# Designing a minibinder against a bacterial YlxR domain-containing protein

The target is a bacterial YlxR domain-containing protein: MTQETGARQRRKGPRPKHVPMRTCVVCRTKDAKRTFVRIVRTPQGTVEIDPTGKKNGRGAYLCTRFACWERAASGPALDRALRVEVTEEARQALRHYADVHFRRDDEGASH

The starting design is a 70-residue minibinder: DFEIVEFLLNMGYTYRMAYAAARGDPYLLDYMVADLLRDGYLEGSPRQARRRLRRILRRYRPYLRRYANQ

Here is the predicted structure of the unmutated complex.
Amino acid sequence: MTQETGARQRRKGPRPKHVPMRTCVVCRTKDAKRTFVRIVRTPQGTVEIDPTGKKNGRGAYLCTRFACWERAASGPALDRALRVEVTEEARQALRHYADVHFRRDDEGASH
Amino acid sequence: DFEIVEFLLNMGYTYRMAYAAARGDPYLLDYMVADLLRDGYLEGSPRQARRRLRRILRRYRPYLRRYANQ
């Protein structure tokens, strides 16, 4: 059967015109410019930052907003998305990465 | 069948990983099967799910190859 009309091959199967866009796990913004950073749960169960996207494992994405990284480091979003308990070491790594790579510009409201 | 590929990508697996599994990487395949079963996107025994995922990934290998360097 080449029709692909079996229940498995509905409207979305035959013509994947665009890749699914990455979505920030915190703010849900979609990654139109492919700037989001992948966070991976490795097969060993560790949570690591994966800027090149080459580490194996289940992933989640964070946008380039400092506030989203702070929220990810302090809240449950990554734990839920990766189905793992994110260690304090990994949370500190997230904070450090954000401090180095994303400016809190005028976060002017406060520091 | 293609929606299984979409589920993998939405779980944050990359096209590179899916293509590697399509090419025969058994560790990535088994890892993906475990996640798909855990999340309910595949059913049956691990062996049955593995066979189905392998068949699906092989079917979409040219598509996966196209985006594997993304």
């Amino acid at each position: 059967m080449t029709q692909e009309t079996g229940a498995r091959q509905r409207r979305k199967g035959p013509r994947p015109k665009h890749v699914p866009m990455r979505t920030c796990v915190v703010c849900r913004t979609k990654d139109a410019k492919r700037t989001f950073v992948r966070i991976v749960r490795t097969p060993q169960g560790t949570v690591e930052i994966d800027p090149t996207g080459k580490k194996n494992g289940r992933g989640a994405y964070l946008c380039t907003r400092f506030a989203c990284w702070e929220r990810a480091a302090s809240g449950p979003a990554l734990d839920r998305a990766l189905r793992v308990e994110v260690t304090e070491e990994a949370r500190q790594a997230l904070r450090h990465y954000a401090d180095v790579h994303f400016r809190r510009d005028d976060e002017g409201a406060s520091h | 069948d293609f929606e299984i590929v979409e589920f993998l990508l939405n779980m944050g697996y990359t096209y590179r990983m899916a293509y590697a599994a399509a090419r025969g990487d058994p560790y990535l395949l088994d890892y993906m099967v475990a996640d798909l079963l855990r999340d309910g996107y595949l059913e049956g025994s691990p062996r049955q799910a593995r066979r189905r995922l392998r068949r699906i990934l092989r079917r979409y290998r040219p598509y996966l190859r196209r985006y594997a360097n993304q």

Its first helix lies along target P16 and P20 and reaches the strand carrying R58 and G59. The following loop and second helix meet target R38 and the loop from K54 to G57. The third helix faces target R41, P43, R58 and R83, while the fourth touches target P16 and V19.

All structures and binding outcomes here are computed, not measured. Each round changes the parent, the best design so far, which stays in place unless beaten. Changes arrive together, so their individual effects are usually uncertain.

## Round 1

Problem. Binder Y31 hydrogen-bonds to target R41 and T42 and rests against P43 and G57. Binder D39 forms salt bridges with target R58 and R83. Would Y31L/D39E give a better predicted binder?

Solution. No, a worse one. L31 only grazes target R58, and E39 keeps just the R83 bridge. Binder Y27 picks up target P43, but this apparently cannot offset the lost polar contacts.

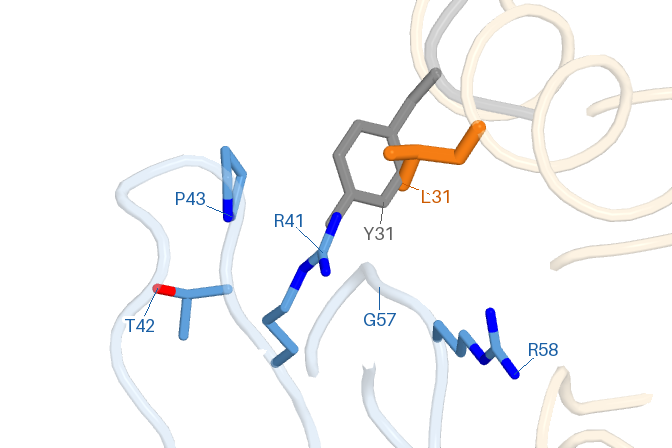
Y31L near target R41, T42, P43, G57 and R58, with the old side chain gray, the new one orange and target residues blue. Each close-up shows one of several predicted models, with close polar atoms joined by dashes; a bond that most other predictions lack is treated as absent in the text.

## Round 2

Problem. Consider M17E/Y31L/D35S. Binder M17 touches target N56, Y31 holds target R41 and T42, and D35 pairs with target R41 and R58. Does predicted binding rise, fall or hold?

Solution. It falls sharply, and no reliable complex emerges. Removing two partners of target R41 at once may contribute.

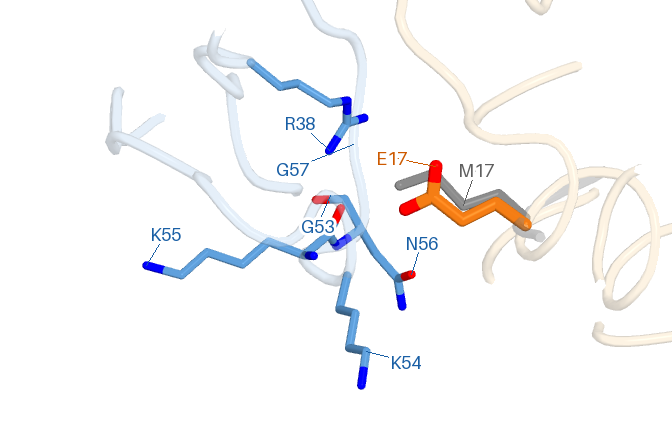
M17E overlaid on the parent's pose, near target R38, N56 and G57.

## Round 3

Problem. Binder R16 hydrogen-bonds to the backbone of target K54, and D39 bridges target R58 and R83. Is predicted binding better after R16K/D39N?

Solution. No, it is far worse, with no dependable pose. Asparagine preserves aspartate's size but lacks the charge that probably suits those arginines. Lysine also offers fewer hydrogen-bond donors than arginine.

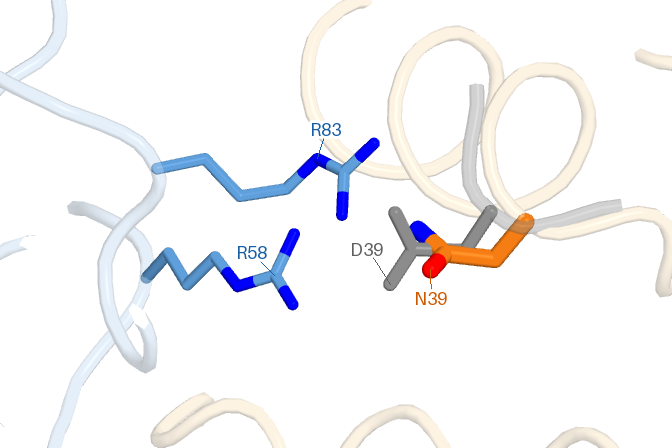
D39N overlaid on the parent's pose, near target R58 and R83.

## Round 4

Problem. Binder Y31 covers target P43 and G57, and D39 pairs with target R58 and R83. Does Y31D/D39E gain or lose predicted affinity?

Solution. It loses heavily, and its placement is uncertain. Only position 31 differs from round 1, so aspartate fares worse than leucine here, perhaps because a short, charged side chain covers this patch poorly.

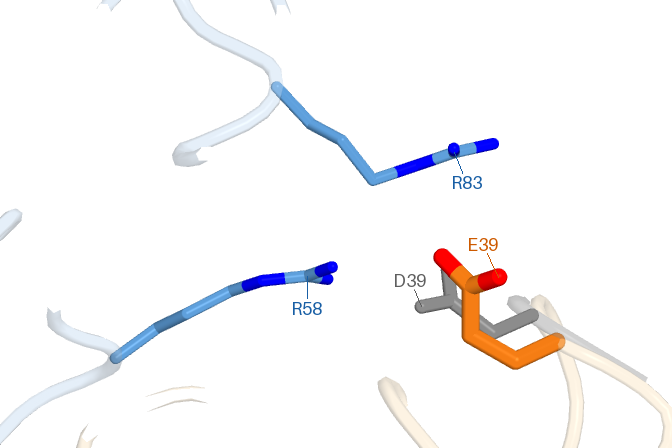
D39E overlaid on the parent's pose, near target R58 and R83.

## Round 5

Problem. Binder Y31 hydrogen-bonds to target R41 and T42, while binder R38 touches target R83 and lies near R41. Would Y31M/R38E improve predicted binding?

Solution. Yes, and it becomes the parent. M31 settles against target N56, and E38 still touches R83. Binder M17 gains target R38, while binder R16 loses its bond to K54. Reversing the charge plausibly relieves repulsion from the target's arginines, and the tyrosine's hydrogen bonds prove dispensable in this combination.

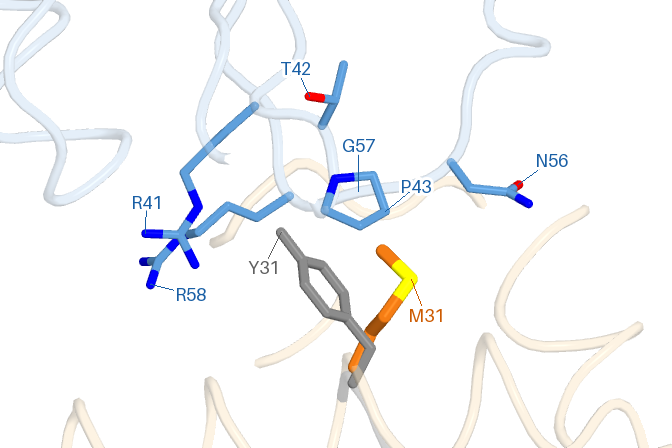
Y31M near target R41, P43, N56 and G57.

## Round 6

Problem. Consider L28F/M31V/D39A. Binder L28 and M31 both lean on target N56, and D39 bridges target R58 and R83. Is predicted binding raised, lowered or preserved?

Solution. It is greatly lowered, leaving no trustworthy pose. Alanine cannot make salt bridges, and a bulky ring beside a short valine may fit N56 badly.

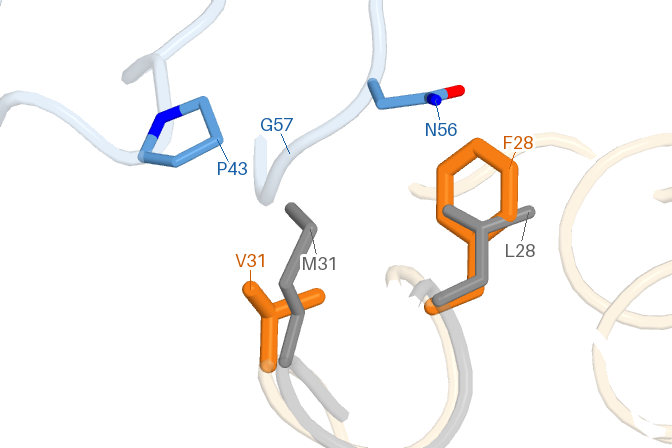
L28F and M31V overlaid on the parent's pose, near target P43, N56 and G57.

## Round 7

Problem. Binder Y13, in the first loop, lies against target G57 and R58, and Y63 touches target P16. Does Y13P/Y63V improve modelled binding, or not?

Solution. It does not. Binding is predicted to be far worse, with no convincing pose. Both aromatic surfaces disappear, and proline may also distort the loop.

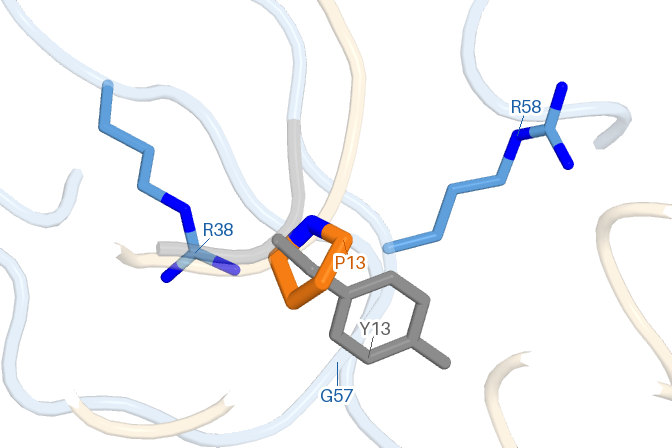
Y13P near target R38, G57 and R58.

## Round 8

Problem. Binder Y13 meets target G57 and R58, Y27 meets target P43, and Y63 meets target P16. Is predicted affinity gained or lost with Y13H/Y27L/Y63V?

Solution. Much is lost. H13 keeps both partners, but L27 has no lasting contact and V63 only brushes target H18. Binder M17 also leaves target R38. Reduced packing across several sites is a possible cause.

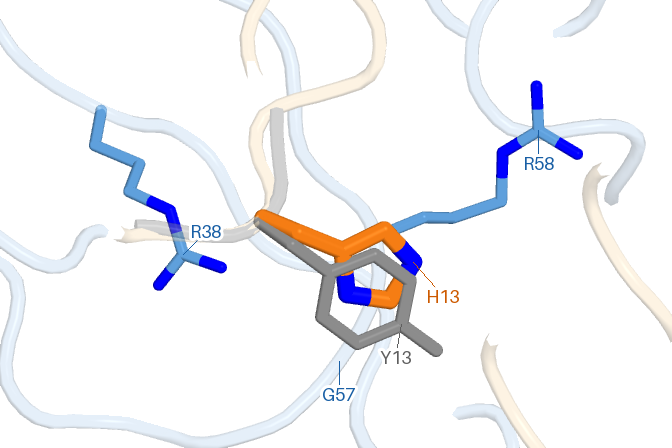
Y13H near target R38, G57 and R58.

## Round 9

Problem. Binder Y13 rests on target G57 and R58, and Y63 on target P16. Would Y13F/Y63I be expected to beat the parent?

Solution. No, it is predicted to be worse. F13 retains its contacts, while I63 makes no consistent ones. Binder R16 regains target K54, and M17 loses target R38. The decline is milder than in rounds 7 and 8, possibly because phenylalanine most resembles tyrosine.

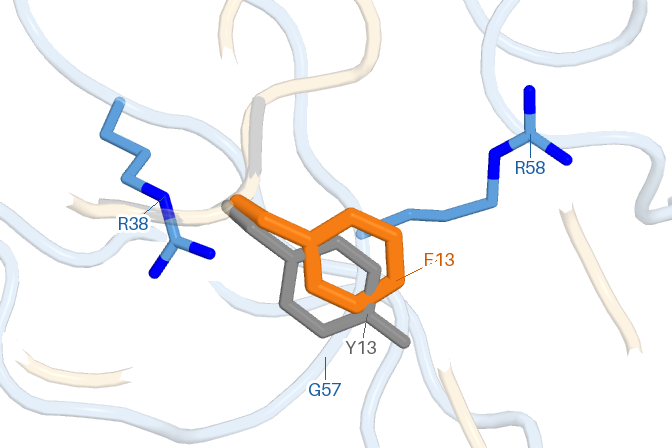
Y13F near target R38, G57 and R58.

## Round 10

Problem. Consider Y27E/Y67F. Binder Y27 touches target P43, and Y67 touches target V19. Does predicted binding go up, go down or stay level?

Solution. It goes up, and both changes are carried forward. Neither new residue touches the target consistently, so contacts do not explain the gain. Extra negative charge may suit this basic target at a distance.

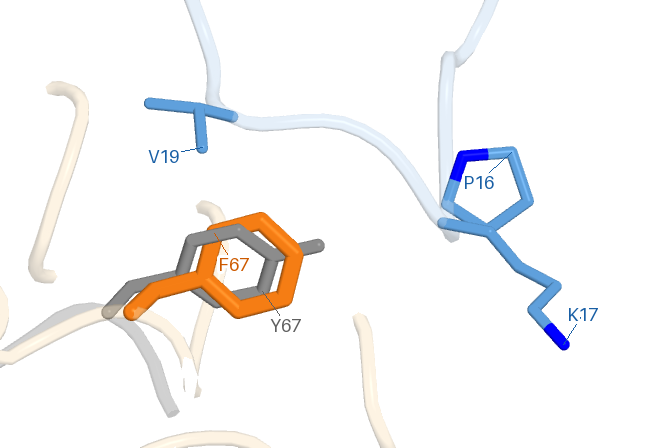
Y67F near target P16, K17 and V19.

## Round 11

Problem. Binder M17 lies against target R38 and N56, and D39 bridges target R58 and R83. Is predicted binding better after M17E/D39E?

Solution. No, it is worse. Yet E17 keeps N56, pairs with target R38 and hydrogen-bonds to the G57 backbone, while E39 keeps both bridges. These contacts look favorable, though the longer side chain at 39 may fit less well.

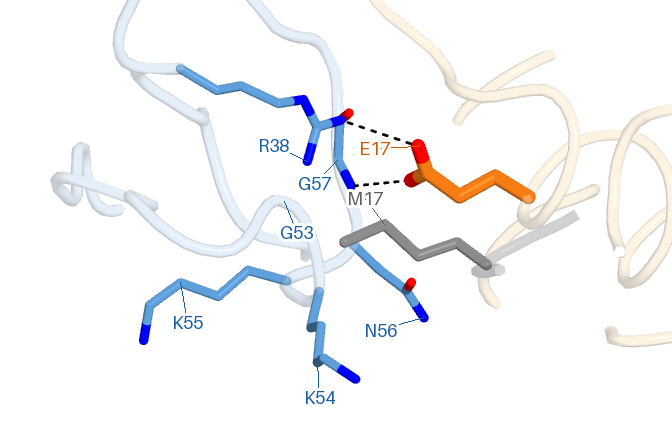
M17E near target R38, N56 and G57.

## Round 12

Problem. Binder E6 has no regular target partner, and E38 touches target R83. Does E6N/E38F gain or lose predicted affinity?

Solution. It loses affinity. N6 skims target K17, V19 and P20, and F38 stays against R83. Binder M31 leaves target N56, and D39 loses its packing against R83. Giving up two negative charges probably weakens attraction to the target.

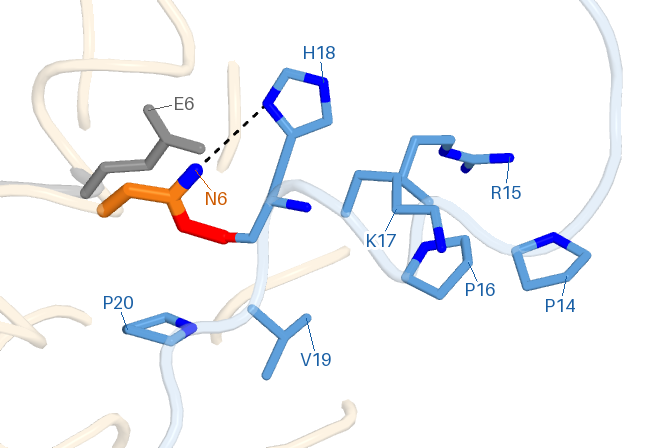
E6N near target K17, V19 and P20.

## Round 13

Problem. Binder D39 pairs with target R58 and R83, while F67 has no persistent contact. Would D39F/F67E give a better predicted binder?

Solution. No, a far worse one. F39 only grazes target R58, and E67 finds no partner. Binder D35 loses its bridge to target R41. Binder E38 now pairs with target R83, and E27 reaches target P43 and N56, but these gains seem unable to replace the aspartate's bridges.

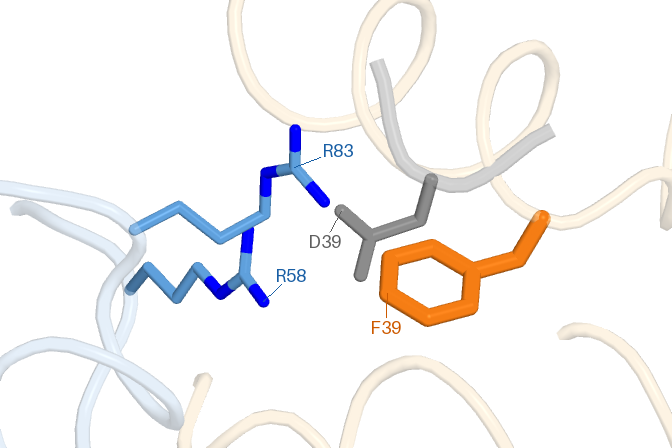
D39F near target R58 and R83.

## Round 14

Problem. Consider Y13L/F67Y. Binder Y13 covers target G57 and R58, and F67 makes no stable contact. Does predicted binding strengthen, weaken or hold?

Solution. It weakens greatly, without a credible pose. Earlier parents tolerate Y67, so suspicion falls on L13, which lacks a flat ring to lay against the target.

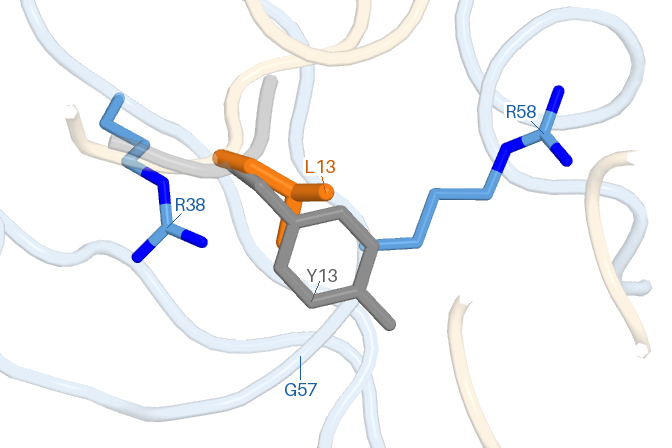
Y13L near target R38, G57 and R58.

## Round 15

Problem. Binder G12 hydrogen-bonds through its backbone to target R38, M17 touches target R38 and N56, and D35 bridges target R41 and R58. Is predicted binding better after G12A/M17E/D35S, or not?

Solution. Better, yes, and this becomes the parent. A12 keeps its bond and adds a backbone hydrogen bond with target G59, which binder M11 gives up. E17 pairs with target R38, bonds to G57 and touches N56, while S35 rests against R58.

The first helix also trades contacts. Binder F2 leaves target P16 and M11 leaves R58, while binder E6, F7 and N10 gain target K30, R58 and M21, respectively. Alanine may help reseat this helix. M17E and D35S also occur in losing variants, so any benefit from them likely depends on context.

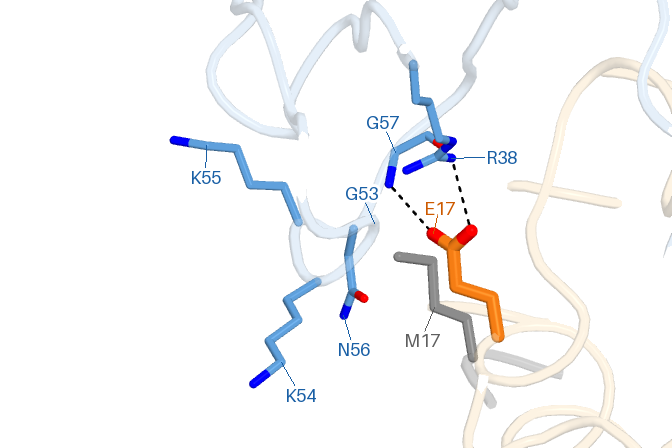
M17E near target R38, N56 and G57.

## Round 16

Problem. Binder A12 hydrogen-bonds to target R38 and G59, and D39 bridges target R58 and R83. Is predicted affinity gained or lost with A12V/D39E?

Solution. Much is lost, although those bonds and bridges survive. V12 now presses on target R58, which binder F7 leaves, suggesting crowding. New contacts from binder F2 to target H18 and from S35 to R58 apparently do not compensate.

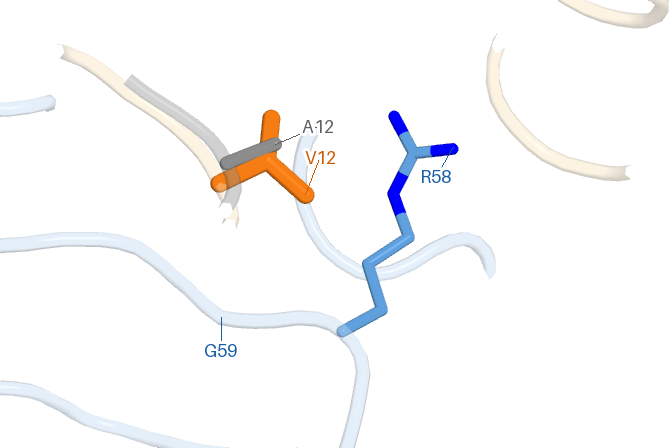
A12V near target R58 and G59, with the parent overlaid on the new pose.

## Round 17

Problem. Binder A12 bonds to target R38 and G59, and the terminal Q70 touches target R34. Would A12E/Q70E be expected to bind better?

Solution. No, far worse, and the pose moves. E12 keeps the R38 bond and lies against target G59 and Y61, while E70 hardly reaches R34. Binder M11 regains target R58 and G59, and M31 meets P43, but the contacts of E6, F7 and N10 gained in round 15 disappear. Position 12 seems short of room.

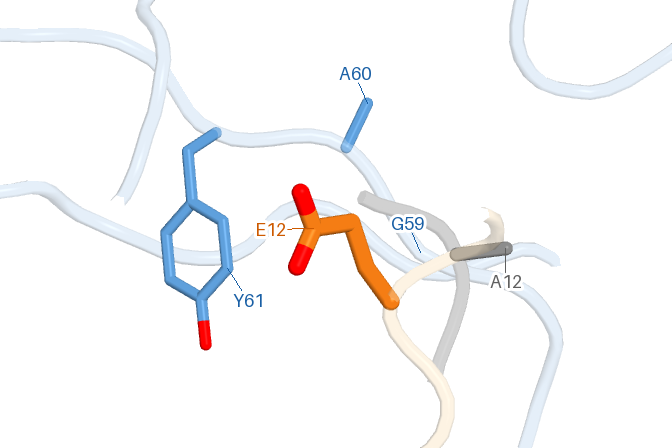
A12E near target G59, A60 and Y61.

## Round 18

Problem. Consider E6Y/Y15F/E17H. Binder E6 pairs with target K30, Y15 touches target P20, and E17 pairs with target R38. Does predicted binding rise, fall or hold?

Solution. It falls steeply, and no reliable placement is found. Losing both acidic partners is a plausible cause, though Y15F may contribute.

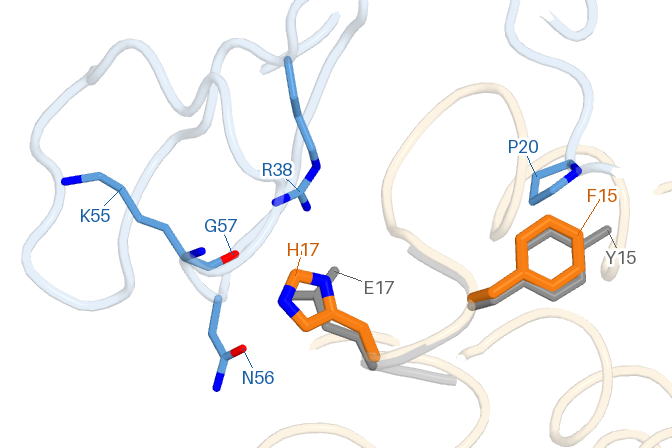
E17H and Y15F overlaid on the parent's pose, near target P20, R38, N56 and G57.

## Round 19

Problem. Binder L9 brushes target M21, and E17 engages target R38, N56 and G57. Is predicted binding better after L9Y/E17Y?

Solution. No, it is far worse, with no dependable complex. Tyrosine cannot preserve the salt bridge, and either new ring may crowd the interface.

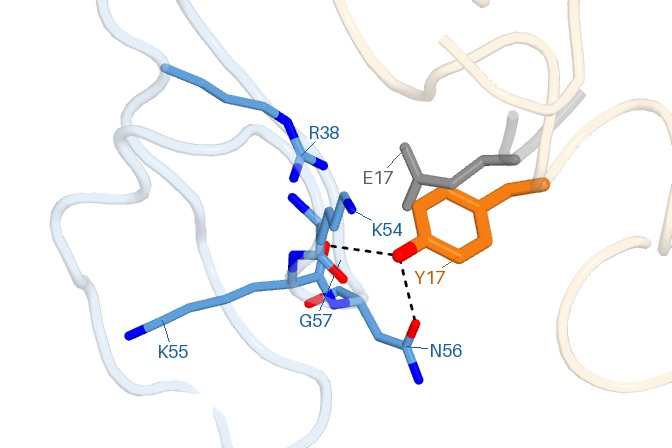
E17Y overlaid on the parent's pose, near target R38, N56 and G57.

## What the target wants from a binder

The best design comes from round 15 and carries G12A/M17E/Y27E/Y31M/D35S/R38E/Y67F: DFEIVEFLLNMAYTYREAYAAARGDPELLDMMVASLLEDGYLEGSPRQARRRLRRILRRYRPYLRRFANQ

It is predicted to bind far better than the start, with a confidently modelled interface.

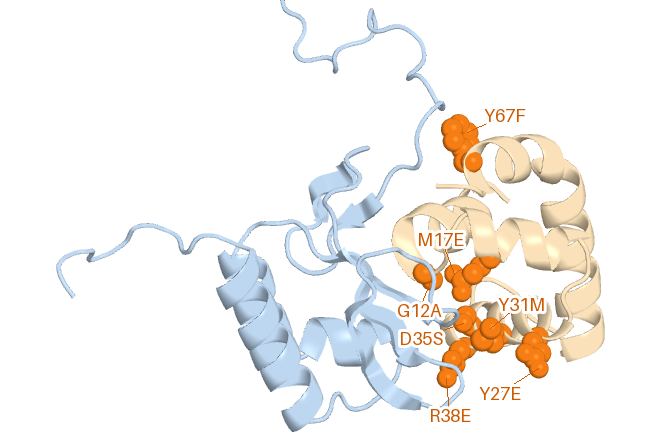
The final complex, with the target pale blue, the binder pale orange and side chains that differ from the start as orange spheres.

The predictions favor well-placed acids against this basic surface. Binder E6 pairs with target K30, E17 with target R38, E38 with target R58, and D39 with target R58 and R83. Every variant replacing D39 fares worse, even with glutamate, although each includes other changes.

They also favor a small residue at binder position 12, whose backbone bonds to target R38 and G59, and tyrosine at 13 over target G57 and R58. Binder R16 supplies hydrogen bonds to the target loop from G53 to N56, and L28 rests against N56. Binder F7 and S35 meet target R58, while Y15 and F67 cover the stretch from target H18 to P20.

The predictions argue against bulk at binder position 12, rings at 17, aspartate at 31 and positive charge at 38, and for caution in replacing Y13, Y63 or D39. Added charge or contacts alone do not ensure better predicted binding, since the whole combination has to fit.